# Reading side-chain swaps in a minibinder for a DtxR-type domain

The surface this binder covers is mostly helical and rich in glutamate, with nonpolar and aromatic side chains among the charges. It belongs to an HTH DtxR-type domain-containing protein from Bacillota, and the sequence shown may be just one domain of that protein.

Target sequence: MELRASGEDYLEAVLVLDQSMEQVRAIDVAQYLGFAKTSVSHGLRLLREGGFLDRDAAGYLHLTEIGRETAEKIYARHCFFAQWLTGAGIDPETAERDACRMEHAISEESFRILMKALEKR

The starting design is an 82-residue minibinder that meets the target mainly through its third and fourth helices, with help from helix 2 and a loop.

Starting binder sequence: SLEERLMALARETFPNPEEDSAETRRRKARRLGRAVARAFRRARPSREERRRIGLELLVLMRRPLPSARSAIFEFVRAFRAQ

This is the structural model for those sequences.
Amino acid sequence: MELRASGEDYLEAVLVLDQSMEQVRAIDVAQYLGFAKTSVSHGLRLLREGGFLDRDAAGYLHLTEIGRETAEKIYARHCFFAQWLTGAGIDPETAERDACRMEHAISEESFRILMKALEKR
Amino acid sequence: SLEERLMALARETFPNPEEDSAETRRRKARRLGRAVARAFRRARPSREERRRIGLELLVLMRRPLPSARSAIFEFVRAFRAQ
Repeated sequence: MELRASGEDYLEAVLVLDQSMEQVRAIDVAQYLGFAKTSVSHGLRLLREGGFLDRDAAGYLHLTEIGRETAEKIYARHCFFAQWLTGAGIDPETAERDACRMEHAISEESFRILMKALEKR
Repeated sequence: SLEERLMALARETFPNPEEDSAETRRRKARRLGRAVARAFRRARPSREERRRIGLELLVLMRRPLPSARSAIFEFVRAFRAQ
């Protein structure tokens, strides 16, 4: 199942909040991202329906196993591109900016194949 | 208070959003994450207090800079590793 870029941003926000605090709620995601709660609530519902996120009876958000794996894979793509671009001599801030764009532009399947091709020993 | 100390530490660590290089920002974020984790172990704040402080720190660190995003991930990773 493949997320849109906006869905990936919401999922990453939940990962960051979940790993740094307990009892994550939709209002926390909204405050963190600086978005209206109604917009965030819609995006989080899509993540729940897609199987990336659960909401318990108290209203707290929890990543599913797939949701956590997906968020971690997205960040791993970022790190790989940022390191590769910096290693090629690109300015670190430019590399971070481009890596952010590249991490959303590539499918996980394409990334996996690309990574193996670039890291062969 | 714990919150006041940690927010002051965070502001001291990141006094200007655009002064640090990407590498320096990540290094500072890791240091801050370790410091916050140690402070939480010592003070043992309530769950509510940890939640409030955590969100305020993350909001403070969030910037419209590409390297700020990666620094947040490094902060969280370092915090969790403690």

All structures and binding effects described here come from computation, not from measurement. Each candidate makes one swap in the reference, meaning the best design so far, and is compared with it.

## Candidate 1: Ser70Gln

What happens when the binder's Ser70, in helix 4, becomes a longer glutamine?

Result: The predicted effect is about neutral, so the starting design remains the reference. Serine hydrogen-bonds to target Glu96. Glutamine keeps that bond and also rests against target Tyr75 and Glu96. However, binder Arg26 loses its salt bridge to Glu96 and binder Arg69 leaves target Cys100, so gains and losses may cancel.

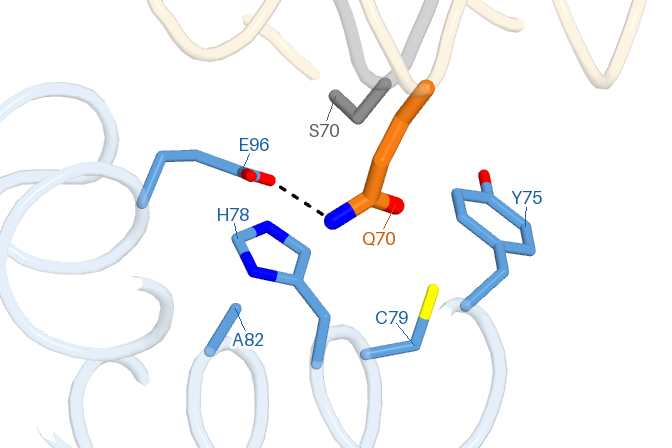
Ser70Gln, with the old side chain in gray, the new one in orange, and target residues including Tyr75 and Glu96 in blue. These views use one predicted model apiece and draw its polar contacts as dashes; the description keeps to bonds found in a majority of the models.

## Candidate 2: Leu55Tyr

How does helix 3 of the binder respond to tyrosine in place of Leu55?

Result: This candidate is a far poorer predicted binder, and leucine stays. Leu55 lies against target Asp28 and Gln31, whereas the tyrosine version cannot be placed reliably on the target. The larger, rigid ring may not fit the space that leucine occupies.

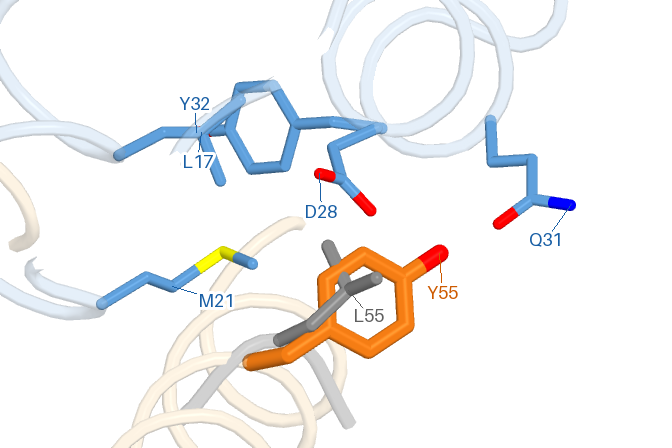
Leu55Tyr beside target Leu17, Met21, Asp28, Gln31 and Tyr32.

## Candidate 3: Ser67Ala

What follows if binder Ser67, in helix 4, loses its hydroxyl and becomes alanine?

Result: The swap is computed to be unfavorable and is dropped. Serine hydrogen-bonds to target Glu93 and touches Glu96. With alanine, the model settles on no dependable arrangement of the complex. A methyl group cannot donate a hydrogen bond to a carboxylate, which plausibly explains the cost.

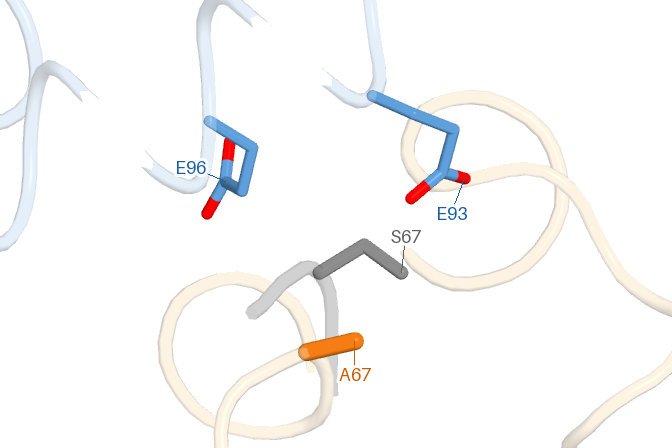
Ser67Ala next to target Glu93 and Glu96.

## Candidate 4: Phe73His

What does exchanging one ring for another, Phe73 for histidine, do in the binder's helix 4?

Result: The predicted effect is positive, and this candidate becomes the reference. Phenylalanine sits against target Glu12, Val16 and Tyr75. Histidine keeps those neighbors and adds a hydrogen bond to Glu12, while binder Arg69 gains packing against the same glutamate. A flat ring with a polar nitrogen seems to suit a site that is partly greasy and partly acidic.

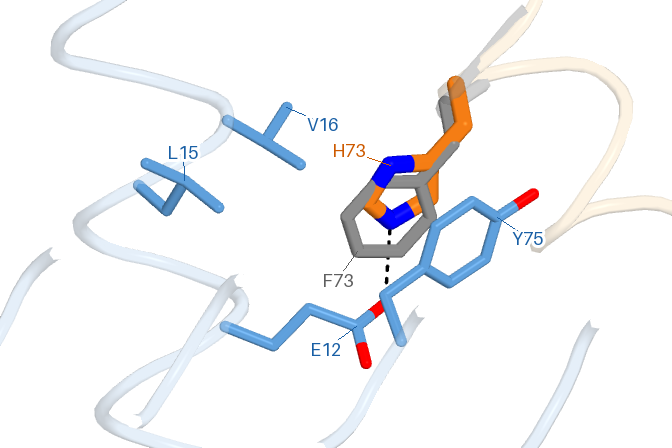
Phe73His among target Glu12, Leu15, Val16 and Tyr75.

## Candidate 5: Leu58Ile

Does it matter if Leu58, in binder helix 3, becomes its isomer isoleucine?

Result: The predicted effect is strongly negative, so the reference stands. Leucine nestles among target Val16, Leu17, Ser20 and Tyr32, but the isoleucine variant has no trustworthy docked position. Both residues are similarly hydrophobic, so shape is the likely issue: isoleucine branches closer to the backbone.

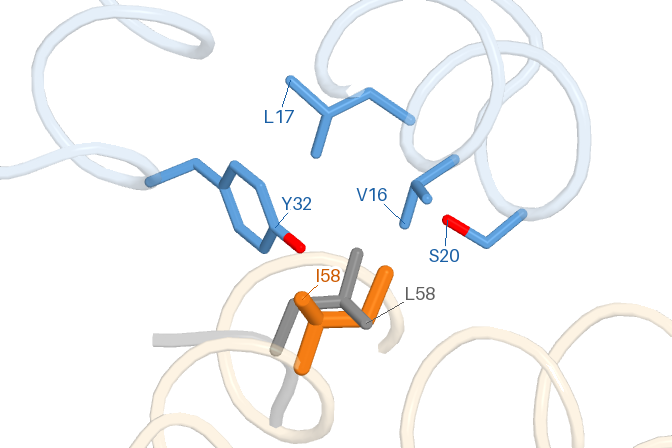
Leu58Ile with target Val16, Leu17, Ser20 and Tyr32.

## Candidate 6: Arg51Lys

How does lysine compare with the equally charged Arg51 in binder helix 3?

Result: Lysine makes a much poorer predicted binder and is not kept. Arginine lies along target Met21 and Gln23 and forms a salt bridge with Asp28, despite the like charge of the target's Arg25 nearby. The lysine complex is too uncertain to interpret. Charge alone appears insufficient, perhaps because arginine's reach and flat tip let it pack and pair at once.

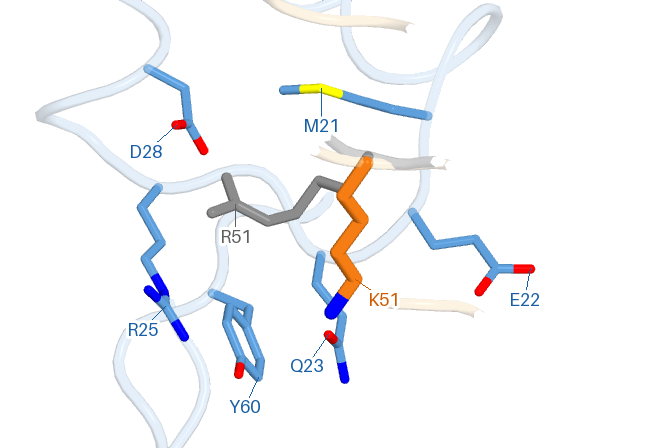
Arg51Lys laid onto the earlier design's pose, near target Met21, Gln23, Arg25 and Asp28.

## Candidate 7: Ser67Tyr

What if the binder's Ser67 becomes tyrosine, which carries its hydroxyl on a ring?

Result: This swap is computed to be highly unfavorable, and serine remains. In the reference, Ser67 hydrogen-bonds to target Glu93; with tyrosine, no convincing binding mode emerges. Taken with the alanine result, this suggests that the position needs a hydroxyl held close to the backbone.

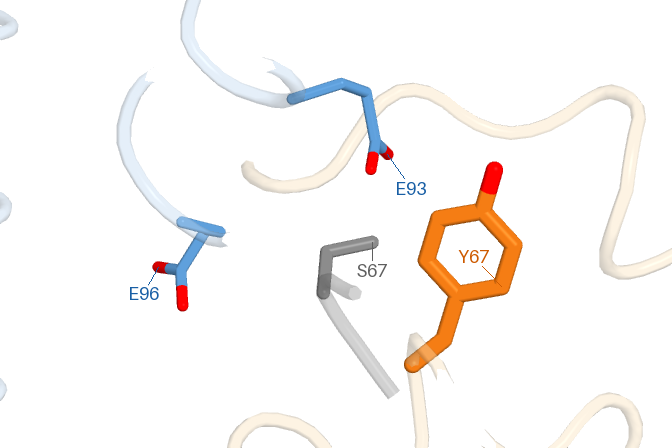
Ser67Tyr overlaid on the earlier design's pose, with target Glu93 and Glu96.

## Candidate 8: His73Ile

How does an aliphatic isoleucine fare in place of the binder's His73?

Result: It gives a far poorer predicted binder, so histidine is retained. His73 hydrogen-bonds to target Glu12 and also touches Val16 and Tyr75, while the isoleucine variant cannot be positioned with any certainty. Isoleucine lacks both the polar nitrogen and the flat ring that histidine shares with phenylalanine, and both losses may count.

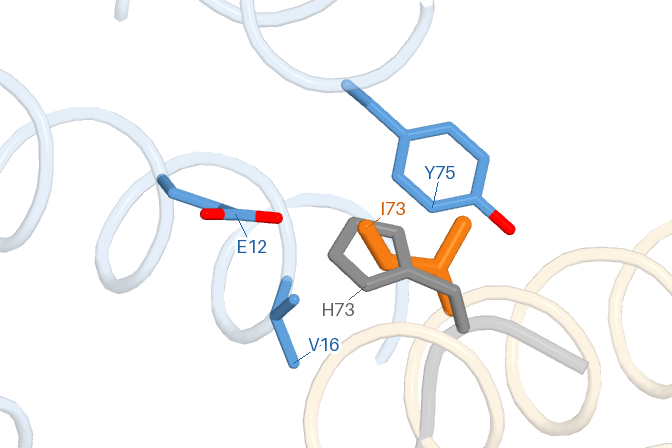
His73Ile facing target Glu12, Val16 and Tyr75.

## Candidate 9: Arg80Thr

What comes of replacing Arg80, near the end of binder helix 4, with threonine?

Result: A large negative effect is predicted, and the swap is discarded. Arginine leans on target Gln19, and the threonine version yields no reliable complex. That modest contact does not explain so large a drop, though threonine's short reach and weaker preference for helices could contribute.

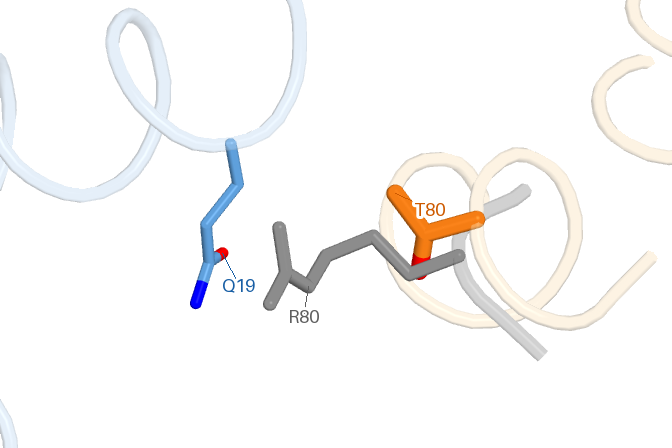
Arg80Thr alongside target Gln19.

## Candidate 10: Arg62Tyr

In the loop between binder helices 3 and 4, what does changing Arg62 to tyrosine do?

Result: The change is computed to be very unfavorable, leaving the reference as it is. Arginine stretches across target Tyr32 and Leu33. With tyrosine, the binder's placement becomes doubtful. A long, flexible side chain may follow this surface in a way that a stiff ring cannot.

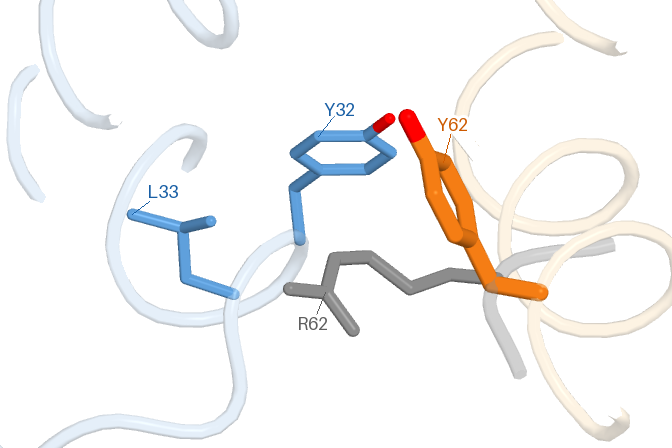
Arg62Tyr superimposed on the earlier design's pose, by target Tyr32 and Leu33.

## Candidate 11: Gly54Ile

What happens when Gly54, in binder helix 3, takes on the bulk of isoleucine?

Result: The candidate is a far better predicted binder and becomes the reference, carrying His73 with it. Glycine makes no lasting contact, whereas isoleucine reaches target Ser20 and Met21. Binder Leu55 also gains target Tyr32, binder Val76 gains target Ser20, and binder Arg80 hydrogen-bonds to the backbone of target Gln19, although binder Leu58 loses target Leu17. Isoleucine probably fills a gap, and replacing flexible glycine may also steady the helix.

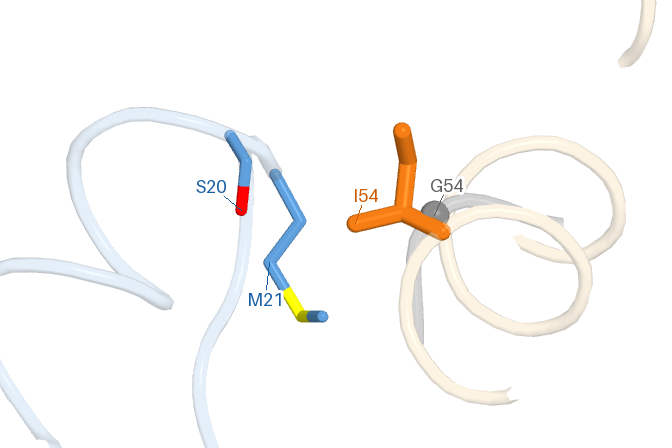
Gly54Ile with target Ser20 and Met21.

## Candidate 12: Ser67Ala

With His73 and Ile54 now in the binder, how does alanine at position 67 perform?

Result: Here the predicted effect is strongly negative, and serine stays. Ser67 hydrogen-bonds to target Glu93 through both its side chain and its backbone, while alanine keeps only the packing against Glu96. Binder Arg25 also loses its salt bridge to Glu93, and binder Arg47 and Leu55 lose their packing with target Gln23 and Tyr32, respectively. The small hydroxyl seems to anchor a wider network.

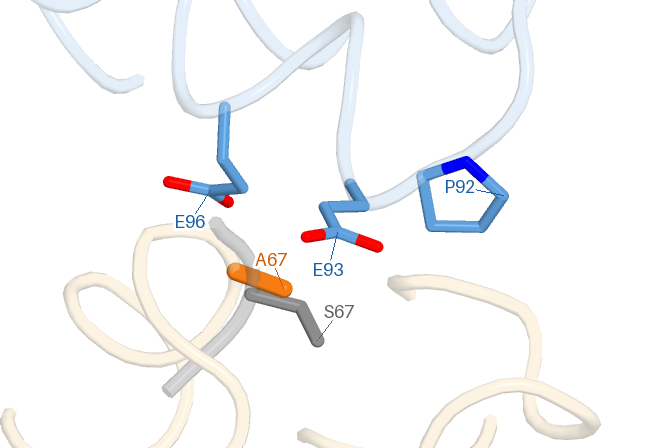
Ser67Ala near target Pro92, Glu93 and Glu96.

## Candidate 13: Pro64Ala

What is the effect of trading Pro64, in the binder's loop before helix 4, for alanine?

Result: Predicted binding is essentially unchanged, and the reference keeps proline. Neither residue holds a contact with the target. Binder Val59 parts from target Gln31, and binder Pro66 from target Glu96 and Arg97, apparently at little cost.

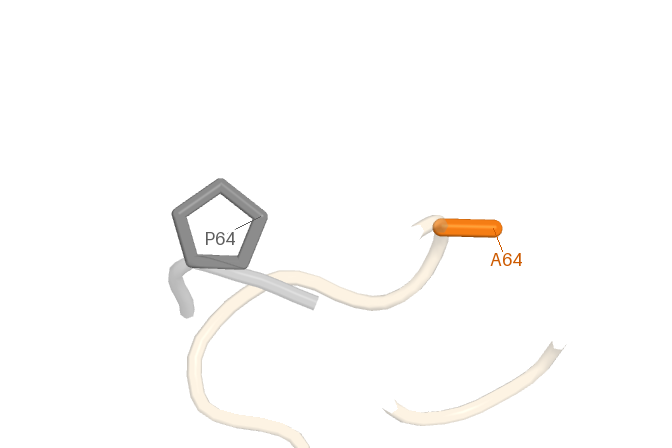
Pro64Ala with the old binder laid onto the new pose and no target residue close enough to draw.

## Candidate 14: Gly33Ala

How does the binder take an added methyl group in helix 2, with Gly33 becoming alanine?

Result: The swap is computed to be unfavorable and is left behind. Neither residue engages the target steadily, though binder Arg80 loses its hydrogen bond to the backbone of target Gln19. Alanine usually stabilizes helices, and the local contacts do not explain this outcome. A shift in the binder's internal packing is one possibility.

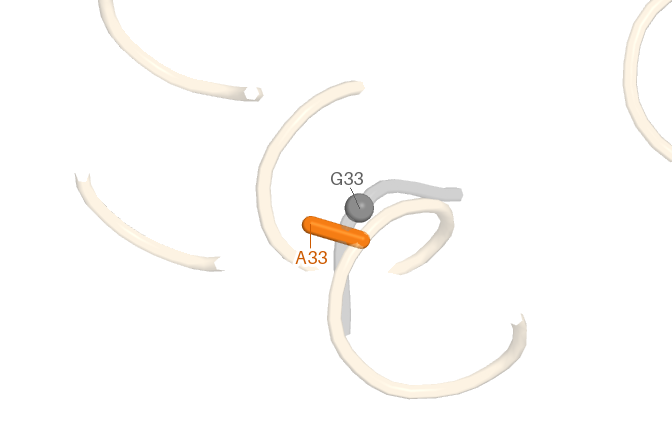
Gly33Ala, with no target residue near enough to be shown.

## Candidate 15: His73Asn

What if the binder's His73 gives way to asparagine, another polar residue?

Result: Asparagine makes a poorer predicted binder, so histidine stays. It touches only target Tyr75, giving up the hydrogen bond to Glu12 and the packing against Glu12 and Val16. Binder Arg69 also loses packing with target Glu12, as does binder Pro66 with target Glu96. Polarity seems insufficient without the ring's size and reach.

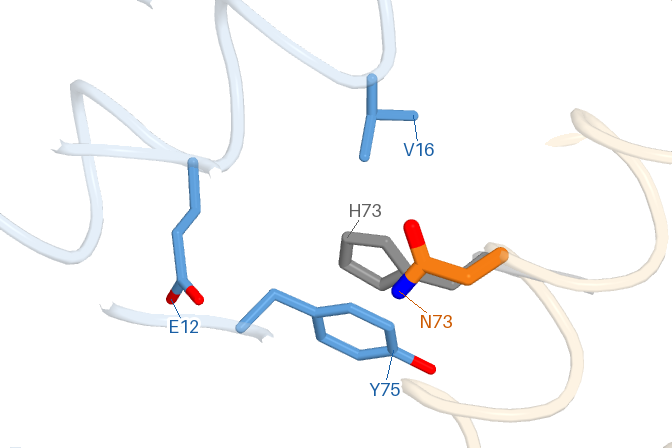
His73Asn beside target Glu12, Val16 and Tyr75.

## Candidate 16: Arg25Tyr

What does tyrosine do in place of the binder's own Arg25, in helix 2?

Result: The swap is computed to be roughly neutral and is not adopted. Arginine forms a salt bridge with target Glu93, while tyrosine finds no stable partner. Hydrogen bonds from binder Ser67 to target Glu93 and from binder Arg69 to target His78 also disappear. Why these losses cost so little is unclear, and they caution against crediting serine's value to its side-chain bond alone.

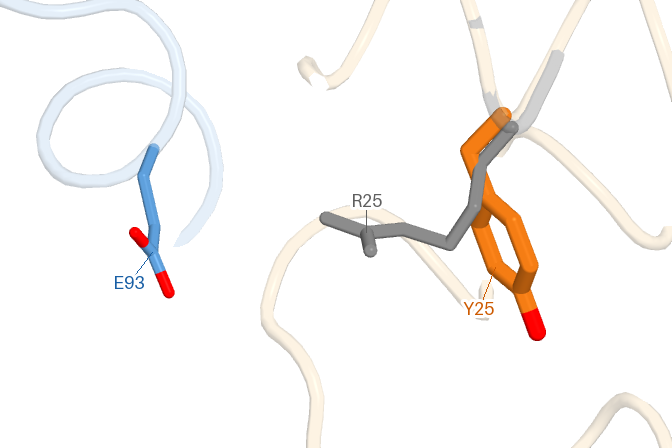
Binder Arg25Tyr with target Glu93.

## Candidate 17: His73Phe

Now that the binder carries Ile54, what follows from returning His73 to phenylalanine?

Result: The predicted effect is negative, and the reference holds. Phenylalanine contacts target Leu15, Val16 and Tyr75 but lacks histidine's hydrogen bond and packing with Glu12. Packing also lapses between binder Arg69 and target Glu12, and between binder Pro66 and target Glu96. Histidine wins in both backgrounds, supporting the idea that its polar ring matters.

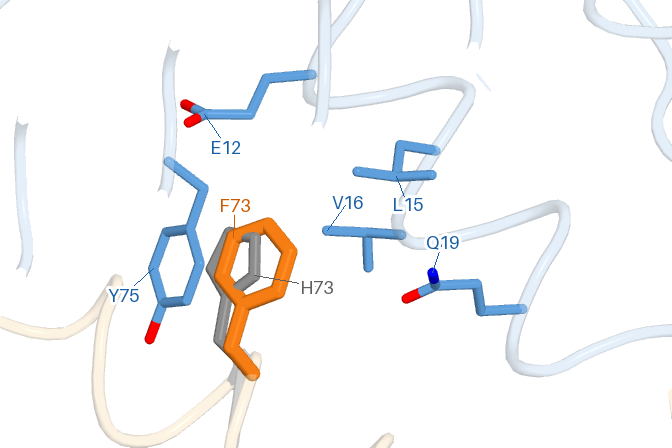
His73Phe amid target Glu12, Leu15, Val16, Gln19 and Tyr75.

## Candidate 18: Arg62Trp

How does tryptophan compare with Arg62 in the binder's loop?

Result: This is a much poorer predicted binder, and arginine is kept. Arg62 lies over target Tyr32 and Leu33 and hydrogen-bonds to the Tyr32 backbone, while tryptophan makes no persistent contact. Binder Ile72 also leaves target Tyr32, binder Pro66 leaves target Glu96, and binder Arg69 loses its bond to target His78. A new hydrogen bond from binder Arg47 to target Gln23 does not compensate. As with tyrosine, a ring seems unable to reproduce arginine's flexible reach.

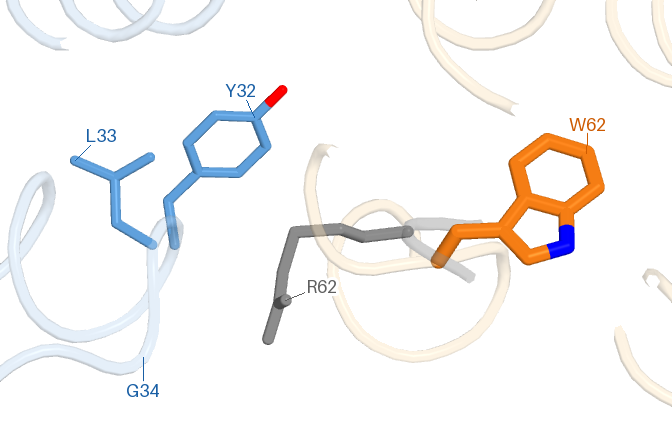
Arg62Trp near target Tyr32, Leu33 and Gly34.

## The design with Phe73His and Gly54Ile

The best design overall is candidate 11, which carries Phe73His and Gly54Ile. It is a far better predicted binder than the starting design, and its interface is modelled with confidence.

Final binder sequence: SLEERLMALARETFPNPEEDSAETRRRKARRLGRAVARAFRRARPSREERRRIILELLVLMRRPLPSARSAIHEFVRAFRAQ

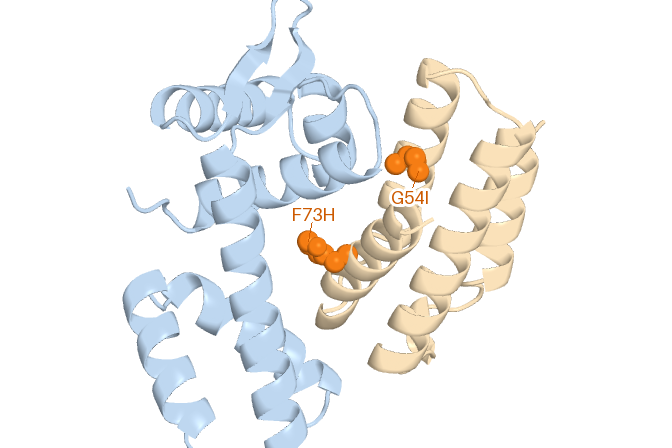
The whole final complex, with the target in pale blue, the binder in pale orange, and the changed side chains Ile54 and His73 as orange spheres.

## What this target wants from a binder

Along binder helix 3, the predictions favor nonpolar side chains of the appropriate shape: Ile54 against target Ser20 and Met21, Leu55 against target Asp28, Gln31 and Tyr32, and Leu58 against target Val16 and Tyr32. Arginines flank this strip, with binder Arg51 pairing with target Asp28 and binder Arg62 reaching the backbone of target Tyr32.

Along helix 4, they favor hydrogen-bond donors sized to their partners: a small serine at 67 for target Glu93, a histidine ring at 73 for target Glu12, and a long arginine at 80 for target Gln19. Binder Arg69 forms salt bridges with target Glu12 and Glu103, as binder Arg47 and Arg50 do with target Glu22, though no swap tests them. Binder positions 25, 64 and 70 each tolerate the replacement tried.

The predictions argue against aromatic bulk at binder positions 55, 62 and 67, against alanine at 33 or 67, against threonine at 80, and against giving up either the ring or its polarity at 73. Even conservative swaps such as Leu58Ile and Arg51Lys are computed to be very unfavorable, suggesting that this surface selects for shape and reach as well as charge and hydrophobicity.